Mutating a minibinder against a BlaI/MecI/CopY family regulator

A lone tryptophan marks the binding site on this target, a bacterial transcriptional regulator of the BlaI/MecI/CopY family. The site also takes in a basic loop near the start of the chain and several helices bearing both nonpolar and charged residues. The binder is a helical protein of 91 residues. All structures and binding effects here are computed, not measured, and may be mistaken.

Target sequence: MARKRTKGFTEREAEILSILWDMGQASVADIRKRLIGSPTASTVRTLLTVMAGRGFVADDGTGYAKLYHAKIDKQAGQHSALKRLIDTVFGGSTEDMLLRLMEEEDVDIERLKKLRRKLDEMGK

Starting binder: MKKIFEIIEKLEKGNFSVEELLELLDEAYEEMEKERKKYKDKSEEGEESLFIIKVLRAILKKNPNNPTAFEQTIDQAIEVLSSFSVLMLSN

The two are predicted to dock like this:
């Protein structure tokens, strides 16, 4: 299968996601009030529409006065990145990753072991 | 935070060598340290983000001719930096 390049957040998208993570869910009016520069409701709706198309947010389906929530888990993104790399490069073997990285001077082995334990807990 | 988003954009383009990607990861690490200090972030999540960038760099350096490692390092760096940006803005 062809791989698609991951899309990162723009600054405005990151602001909106931070608001949604803090509030759980929010209306356009709520988001608008918290954004730097206080953009118009129309501008915020356009941004949310683009973000929904990119898979970052979803609405509650109410049609009018919609409430939006983030689809991306605040904590899962960081550990998911490393887990996918292990799966694709090391065949899913965190032990193989650790063995290969143990001799790297700029990688703290104790922190690497801690990260391994966190990844193992996620796999359960 | 402007520099973090600029690095994300460069990673998305993907038209660079392995050596250039290693330099981007070094730049990302430095900017993340600056942003953590600016936002007074002491969270475990912030510390882990920095460490994951170092791990991605080490993996790429150990596998410089592996196109899967190259592409995955780009993708994962984008995800880490994106999550990091929201973490900082939430402080």
């Amino acid at each position: 299968m062809a791989r698609k390049r991951t899309k990162g957040f723009t600054e405005r998208e990151a602001e909106i996601l931070s608001i949604l993570w803090d509030m759980g869910q929010a209306s356009v009016a709520d988001i608008r009030k918290r954004l730097i520069g206080s953009p118009t409701a129309s501008t915020v709706r356009t941004l949310l529409t683009v973000m929904a198309g990119r898979g970052f947010v979803a609405d509650d389906g109410t049609g009018y006065a919609k409430l939006y929530h983030a689809k991306i888990d605040k904590q899962a993104g960081q550990h998911s990145a490393l887990k996918r790399l292990i799966d694709t490069v090391f065949g899913g073997s965190t032990e193989d990753m650790l063995l290969r990285l143990m001799e790297e001077e700029d990688v703290d082995i104790e922190r690497l072991k801690k990260l391994r334990r966190k990844l193992d807990e996620m796999g359960k | 935070m402007k520099k973090i988003f600029e690095i994300i954009e460069k990673l998305e383009k993907g038209n660079f060598s392995v050596e250039e990607l290693l330099e981007l990861l070094d730049e990302a690490y430095e900017e993340m340290e600056k942003e953590r200090k600016k936002y007074k972030d002491k969270s475990e999540e912030g510390e882990e983000s920095l460490f994951i960038i170092k791990v991605l760099r080490a993996i790429l350096k150990k596998n410089p001719n592996n196109p899967t490692a190259f592409e995955q390092t780009i993708d994962q760096a984008i995800e880490v930096l994106s999550s990091f940006s929201v973490l900082m803005l939430s402080n």

Each trial is compared with the reference, the best design so far, and its mutations are carried forward only if it becomes the new reference. Mutated residues always belong to the binder, and the residues they touch belong to the target.

Trial 1. Q: Phe5, in binder helix 1, rests against target Thr10, Glu11 and Ala14. What does Phe5 to Ser do to the binder's affinity for the target? A: It lowers the predicted affinity. The variant cannot be placed on the target with confidence, so its contacts are unknown. Serine is probably too small and polar to cover the surface that the ring covers.

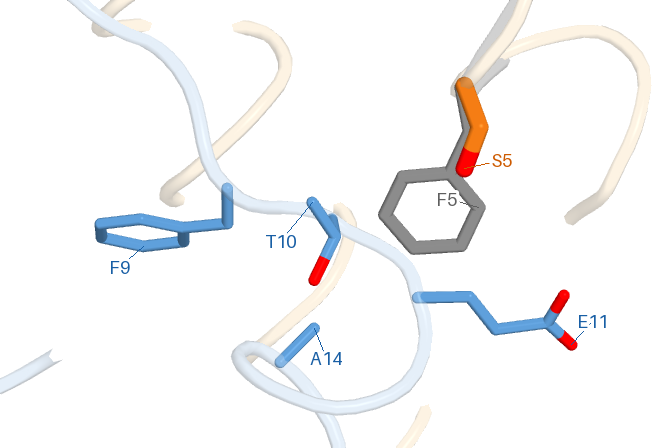
Phe5 to Ser, laid onto the reference pose, with the old side chain gray, the new one orange and target Phe9, Thr10, Glu11 and Ala14 blue. Each close-up shows one of several predicted models, with close polar atoms joined by dashes; only those that persist from model to model count as bonds in the text.

Trial 2. Q: Lys54, in helix 3, only grazes target Asp106 and Val107. Could you tell me whether Lys54 to Phe improves affinity? A: No, predicted affinity is steady. The ring settles against Val107, while binder Arg57 loses its salt bridge to Asp106, so gains and losses may cancel.

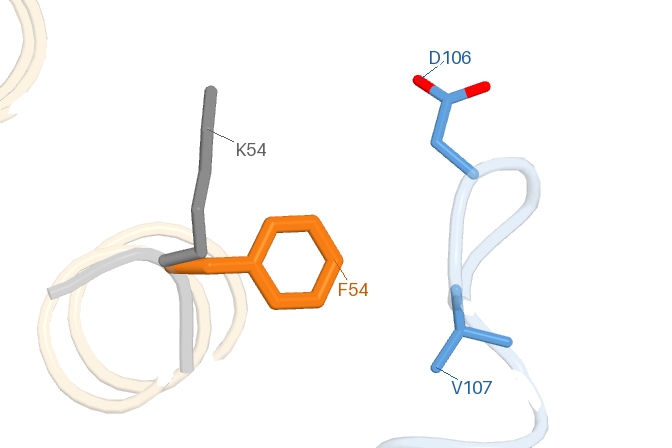
Lys54 to Phe, with target Asp106 and Val107.

Trial 3. Q: Ser83, in helix 4, lies against target Gln78. Does Ser83 to Thr reduce how well the binder holds on? A: No, the modelled hold becomes firmer, and this design becomes the reference. Threonine only brushes Phe9, Asp73, Lys74 and Gln78, while binder Ile59 gains contact with target Met97. The local contacts do not explain the gain.

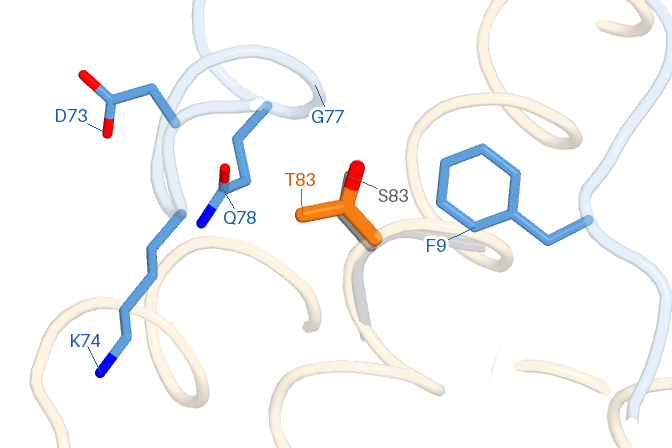
Ser83 to Thr, with target Phe9, Asp73, Lys74 and Gln78.

Trial 4. Q: Gln76, in helix 4, touches target Ala81. What does Gln76 to Leu do to affinity? A: It raises the computed affinity, and Leu76 joins the reference. Leucine keeps Ala81 and also reaches Gln78 and Leu82. This largely hydrophobic stretch of target helix probably suits a nonpolar side chain better than an amide.

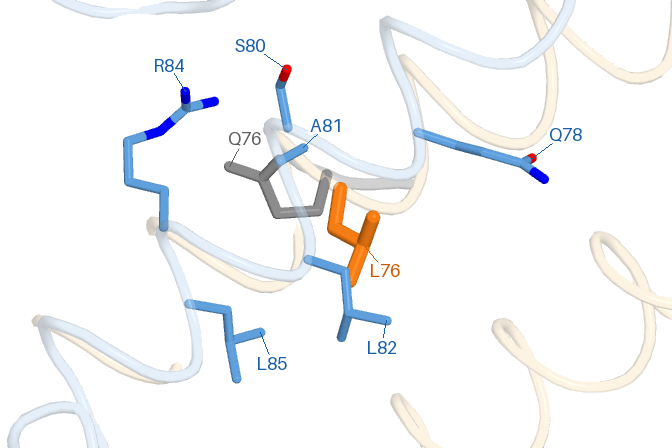
Gln76 to Leu, with target Gln78, Ala81, Leu82 and Leu85.

Trial 5. Q: Gln72, a turn earlier in helix 4, leans on target Arg84 and Leu85. Would you say that Gln72 to Phe improves affinity? A: No, predicted affinity drops. The ring keeps Leu85 but loses Arg84. A bulky, rigid aromatic may fit this partly polar spot less well than a slimmer side chain.

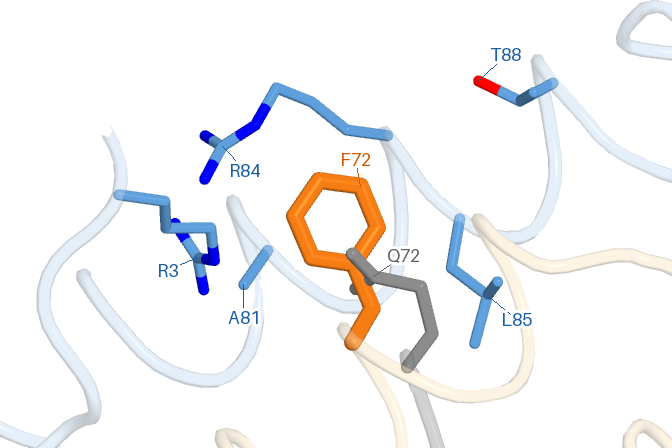
Gln72 to Phe, with target Arg84, Leu85 and Thr88.

Trial 6. Q: In helix 4, Gln72 meets target Arg84 and Leu85, Leu76 meets Gln78, Ala81 and Leu82, and Ser85 skims Phe9 and Ala14. Do Gln72 to Leu, Leu76 to Ala and Ser85 to Thr together loosen the hold? A: No, the modelled hold is essentially unaffected. Leu72 contacts Leu85 and Thr88, Ala76 keeps only Ala81, and Thr85 skims Ala14. New hydrogen bonds from binder Glu79 and Thr83 to the target backbone may offset the packing lost at position 76.

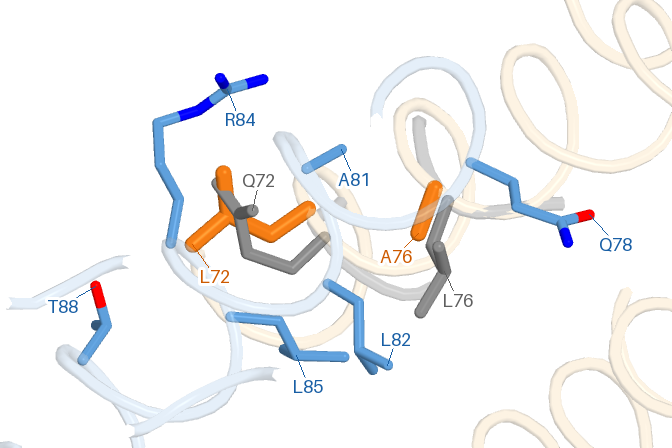
Gln72 to Leu and Leu76 to Ala, with target Ala81, Leu82, Leu85 and Thr88.

Trial 7. Q: Arg36, in helix 2, makes no lasting contact with the target. What does Arg36 to Met do to affinity? A: Nothing meaningful; predicted affinity holds steady. Methionine does not engage the target either, which suggests that the position lies outside the interface.

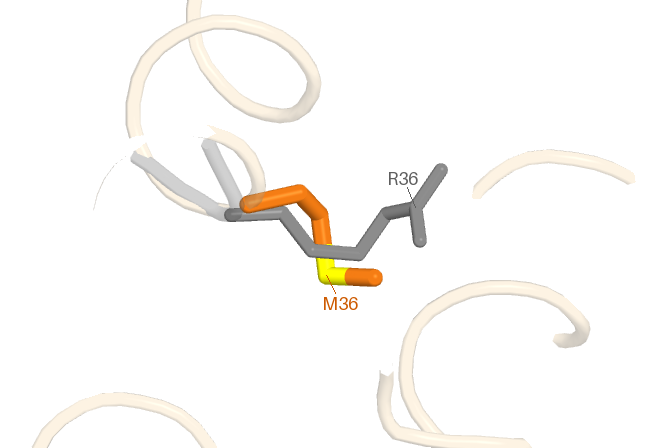
Arg36 to Met, with no target residue near enough to draw.

Trial 8. Q: Phe51, in helix 3, nestles among target Val107, Arg111, Leu112 and Leu115. In the current reference, Thr83 hydrogen bonds to the Lys74 backbone and touches Gln75 and Gln78. Do Phe51 to Lys and Thr83 to Phe improve affinity? A: No, computed affinity drops. Lys51 retains only Arg111, and Phe83 lies against Trp21, Lys74 and Gln78 without the hydrogen bond. Leaving the hydrophobic patch around position 51 uncovered is a plausible cause, though either mutation could contribute.

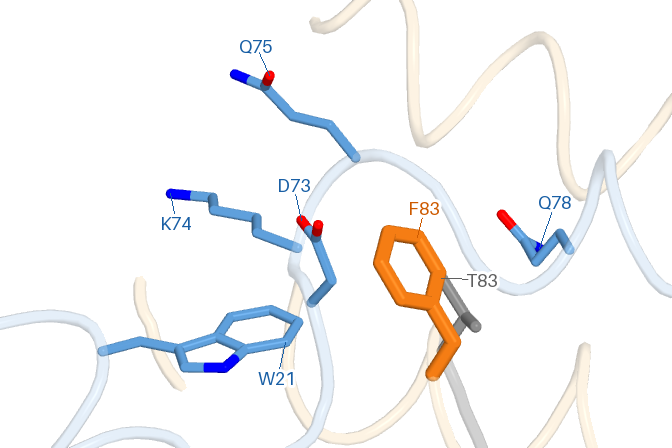
Thr83 to Phe, with target Trp21, Lys74, Gln75 and Gln78.

Trial 9. Q: Asp75, in helix 4, hydrogen bonds to both the backbone and the side chain of target Thr6. May I ask whether Asp75 to Tyr weakens the hold? A: No, the predicted hold is about the same. Tyrosine gives up those bonds but lies across Thr6, Ala81 and Arg84, and the broader packing may compensate.

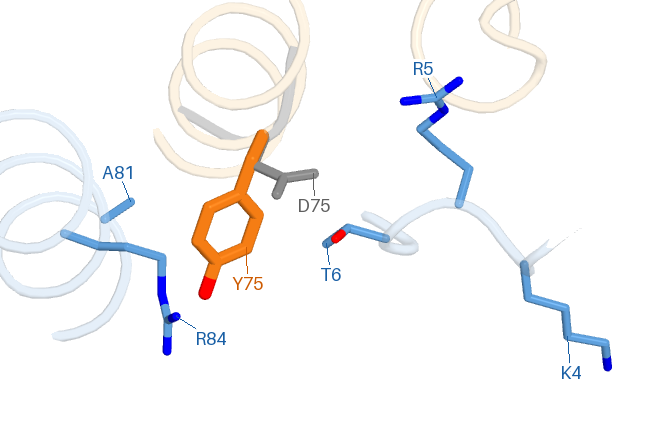
Asp75 to Tyr, with target Arg5, Thr6, Ala81 and Arg84.

Trial 10. Q: Leu11 in helix 1 grazes target Arg5, Glu47 in helix 3 forms a salt bridge with Arg111, and Glu79 in helix 4 contacts Thr6, Gly77, Gln78 and Ala81. What do Leu11 to Gln, Glu47 to Gln and Glu79 to Val do to affinity? A: They lower the predicted affinity, and the binder shifts on the target. Gln11 has no stable partner, Gln47 touches Arg111 without the charge pairing, and Val79 keeps just Gly77 and Gln78. Each position gives something up, so no single mutation can be blamed.

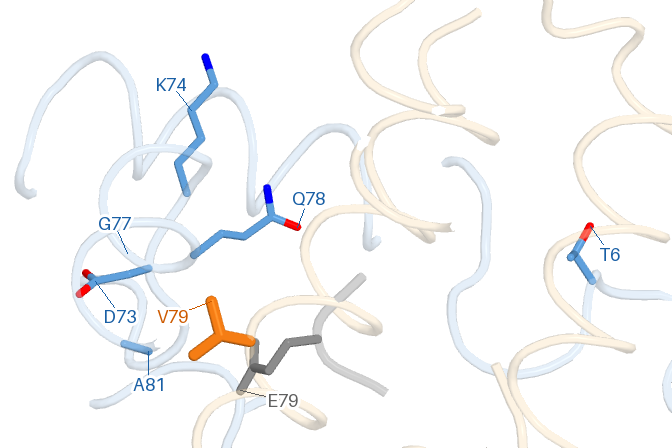
Glu79 to Val, with target Thr6, Gly77, Gln78 and Ala81.

Trial 11. Q: Leu76 sits against target Gln78, Ala81 and Leu82. Could you tell me whether Leu76 to Ile improves affinity? A: No, modelled affinity is steady. Isoleucine keeps Ala81 and Leu82 and trades Gln78 for Leu85. Nonpolar character seems to matter more here than exact shape.

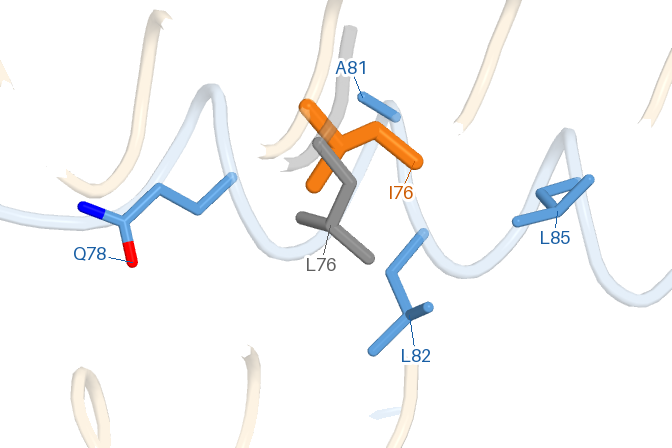
Leu76 to Ile, with target Gln78, Ala81, Leu82 and Leu85.

Trial 12. Q: Asn66, in the loop before helix 4, just reaches target Val89. Does Asn66 to Val reduce the binder's hold? A: No, the computed hold hardly changes. Valine makes only glancing contact with Thr88, probably burying too little surface to matter.

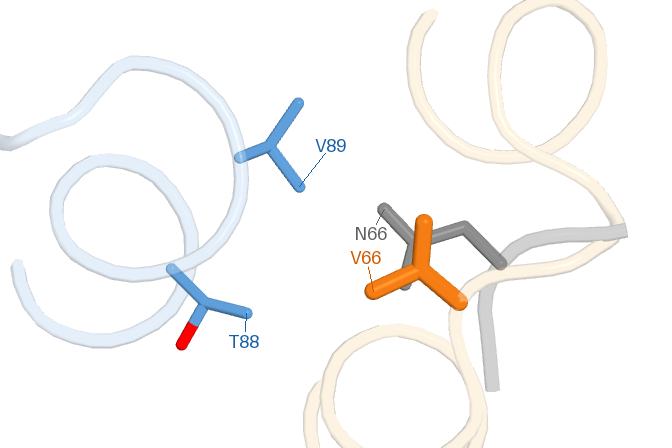
Asn66 to Val, with target Thr88 and Val89.

Trial 13. Q: Glu47 pairs with target Arg111, Asn65 in the loop has no stable partner, and Ser82 in helix 4 touches Phe9 and hydrogen bonds to its backbone. What do Glu47 to Gln, Asn65 to Asp and Ser82 to Asn do to affinity? A: They raise the predicted affinity, and all three enter the reference. Gln47 stays against Arg111 without the salt bridge, and Asp65 remains unengaged. Asn82 hydrogen bonds to the backbones of both Lys7 and Phe9 while resting on Gly8 and Phe9. An amide can both donate and accept hydrogen bonds, which suits exposed loop backbone and may explain the gain, but this mutation is not tested alone.

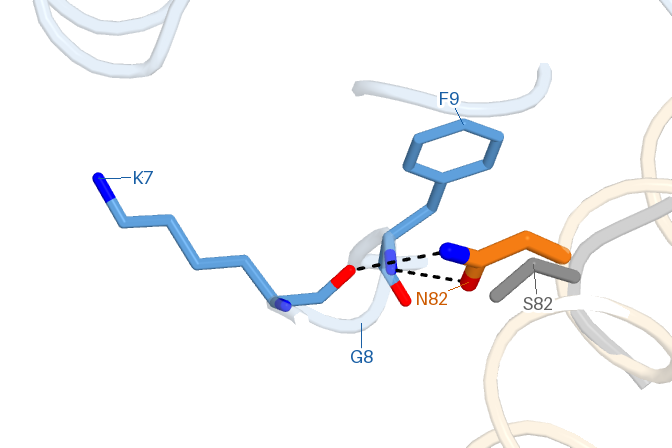
Ser82 to Asn, with target Lys7, Gly8 and Phe9.

Trial 14. Q: At opposite ends of helix 4, Thr68 touches target Thr88, and Leu89 touches Ala14 and Glu15. Would you say that Thr68 to Val and Leu89 to Phe improve affinity? A: Yes, computed affinity improves, and both join the reference. Val68 stays on Thr88, which binder Gln72 now also contacts, and Phe89 extends over Glu11 as well as Ala14 and Glu15. More buried nonpolar surface is a likely reason, though the credit cannot be divided.

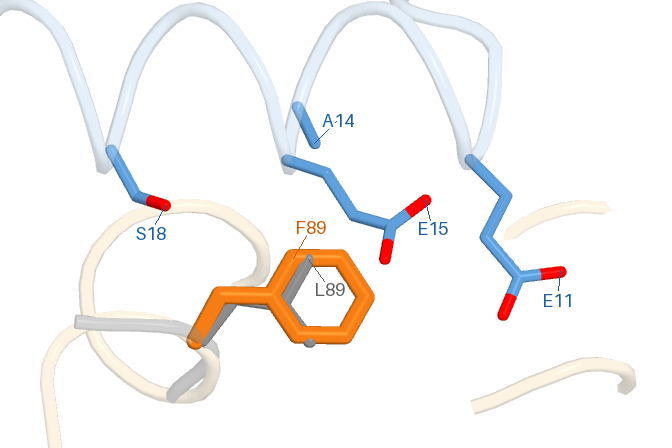
Leu89 to Phe, with target Glu11, Ala14, Glu15 and Ser18.

Trial 15. Q: Arg57, in helix 3, brushes target Asp106, and Asn82 bonds to the Lys7 and Phe9 backbones. Do Arg57 to Tyr and Asn82 to His weaken the hold? A: Yes, the predicted hold is reduced. Tyr57 finds no lasting contact, and His82 keeps the bond to Phe9 but loses the one to Lys7. The ring may be unable to match the amide's geometry, and removing a positive charge near Asp106 could also hurt.

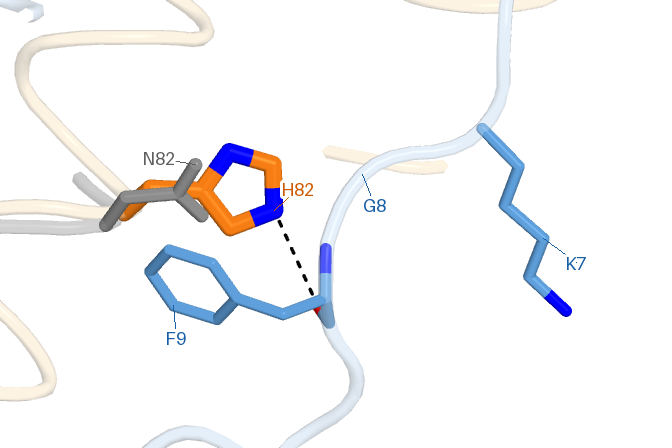
Asn82 to His, with target Lys7, Gly8 and Phe9.

Trial 16. Q: Ser49, in helix 3, hydrogen bonds to target Gln78, and Asn82 to the backbone at Lys7 and Phe9. What do Ser49 to Arg and Asn82 to Met do to affinity? A: They lower the modelled affinity sharply. Arg49 bonds to the Lys74 backbone and lies along Gln78, while Met82 contacts Phe9, Phe56 and Ile72. Methionine cannot replace the amide's bonds to the loop, a likely cost, although the bulky arginine may share responsibility.

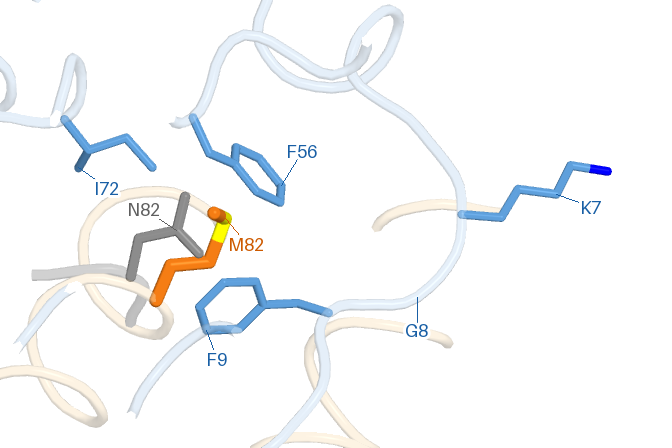
Asn82 to Met, with target Lys7, Phe9, Phe56 and Ile72.

Trial 17. Q: Glu12, in helix 1, hydrogen bonds to the target Gly8 backbone and, through its own backbone, to Arg5. In helix 4, Ile78 contacts Arg5 and Thr6, and Leu87 contacts Lys74. Do Glu12 to Asp, Ile78 to Trp and Leu87 to Ser improve affinity? A: No, predicted affinity drops steeply. Asp12 only skims the loop, Trp78 lies over Thr6, Lys7 and Gly8, and Ser87 loses touch with the target. The shorter acid and the larger ring may together unseat the loop, but the effects are not separated.

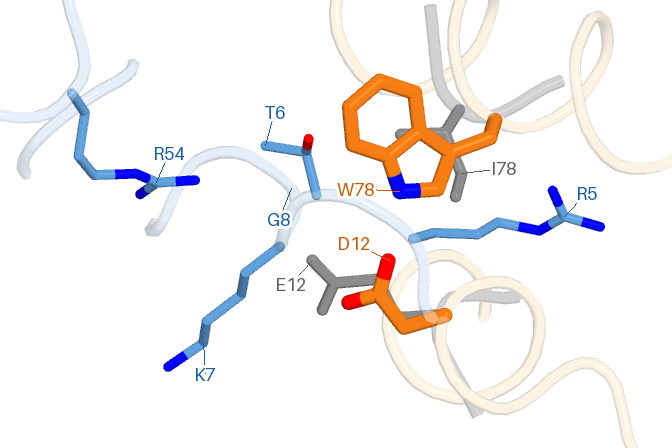
Ile78 to Trp and Glu12 to Asp, with target Arg5, Thr6, Lys7 and Gly8.

Trial 18. Q: Phe51 is surrounded by target Val107, Asp108, Arg111, Leu112 and Leu115. May I ask whether Phe51 to Arg reduces the hold? A: Yes, the computed hold is greatly reduced. Arginine touches only Arg111, bringing two positive charges together. Lost hydrophobic packing and repulsion probably both count, in keeping with the lysine variant in trial 8, and here the mutation acts alone.

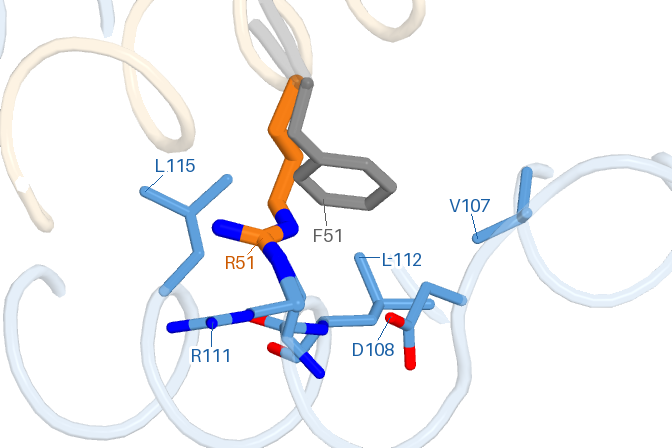
Phe51 to Arg, with target Val107, Arg111, Leu112 and Leu115.

Trial 19. Q: Gln47 touches target Arg111, and its neighbour Glu48 hydrogen bonds to Gln75 and His79 and pairs with Lys118. Binder Asp75 pairs with Arg3 and bonds to Thr6. What do Gln47 to Lys, Glu48 to Asp and Asp75 to Glu do to affinity? A: They lower the predicted affinity by a wide margin. Lys47 puts a like charge beside Arg111. Asp48 forms salt bridges with Arg111 and Lys118 but loses Gln75 and His79, and Glu75 keeps Thr6 but loses Arg3. Repulsion and altered reach may both contribute.

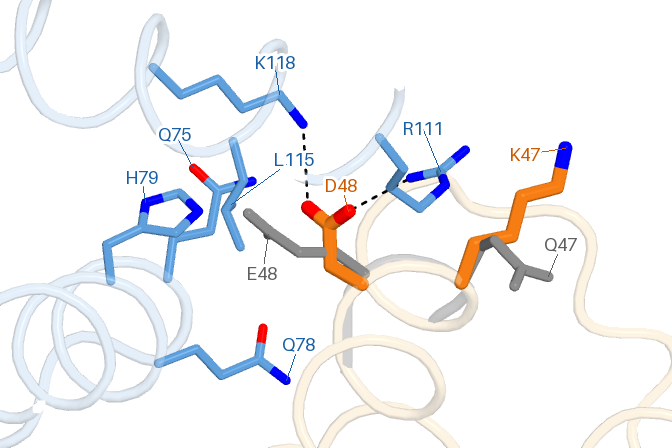
Glu48 to Asp and Gln47 to Lys, with target Gln75, His79, Arg111 and Lys118.

The best design overall is the reference from trial 14, which has a confidently modelled interface and is predicted to bind far better than the start. It carries Glu47 to Gln, Asn65 to Asp, Thr68 to Val, Gln76 to Leu, Ser82 to Asn, Ser83 to Thr and Leu89 to Phe.

Final binder: MKKIFEIIEKLEKGNFSVEELLELLDEAYEEMEKERKKYKDKSEEGQESLFIIKVLRAILKKNPDNPVAFEQTIDLAIEVLNTFSVLMFSN

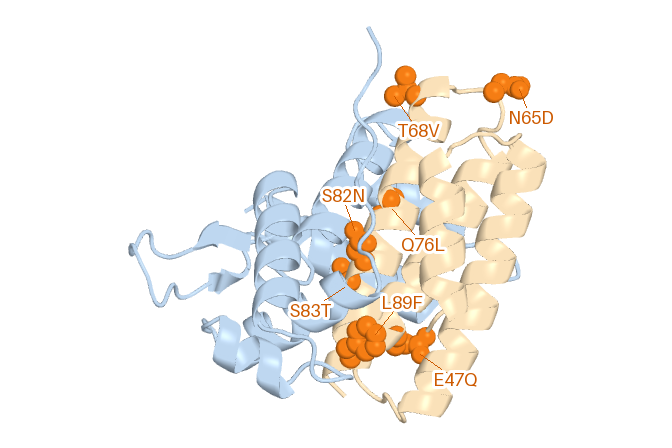
The final complex, with the target pale blue, the binder pale orange and side chains that differ from the start as orange spheres.

The predictions favor a binder that covers the target's helices with nonpolar side chains. The clearest cases are Phe51 on the patch formed by target Val107, Leu112 and Leu115, Phe5 near target Ala14, and leucine or isoleucine at position 76 against target Ala81 and Leu82. Threonine is preferred to serine at position 83, and Val68 and Phe89 are favored as a pair. Binder Ile59 and Val86 also pack broadly, the latter against target Trp21, though neither is tested.

Along the target's basic loop, the predictions favor polar groups that can reach the backbone, namely binder Asn82 and Glu12. Binder Glu48 similarly reaches target Gln75, His79 and Lys118. The evidence for all three comes from combined mutations and is less certain.

The models disfavor positive charge beside target Arg111, a small polar residue at binder position 5 and phenylalanine at 72, and designs with larger residues at 82 also fare worse. The changes tried at binder positions 36, 54 and 66, on or beyond the edge of the interface, bring no predicted benefit.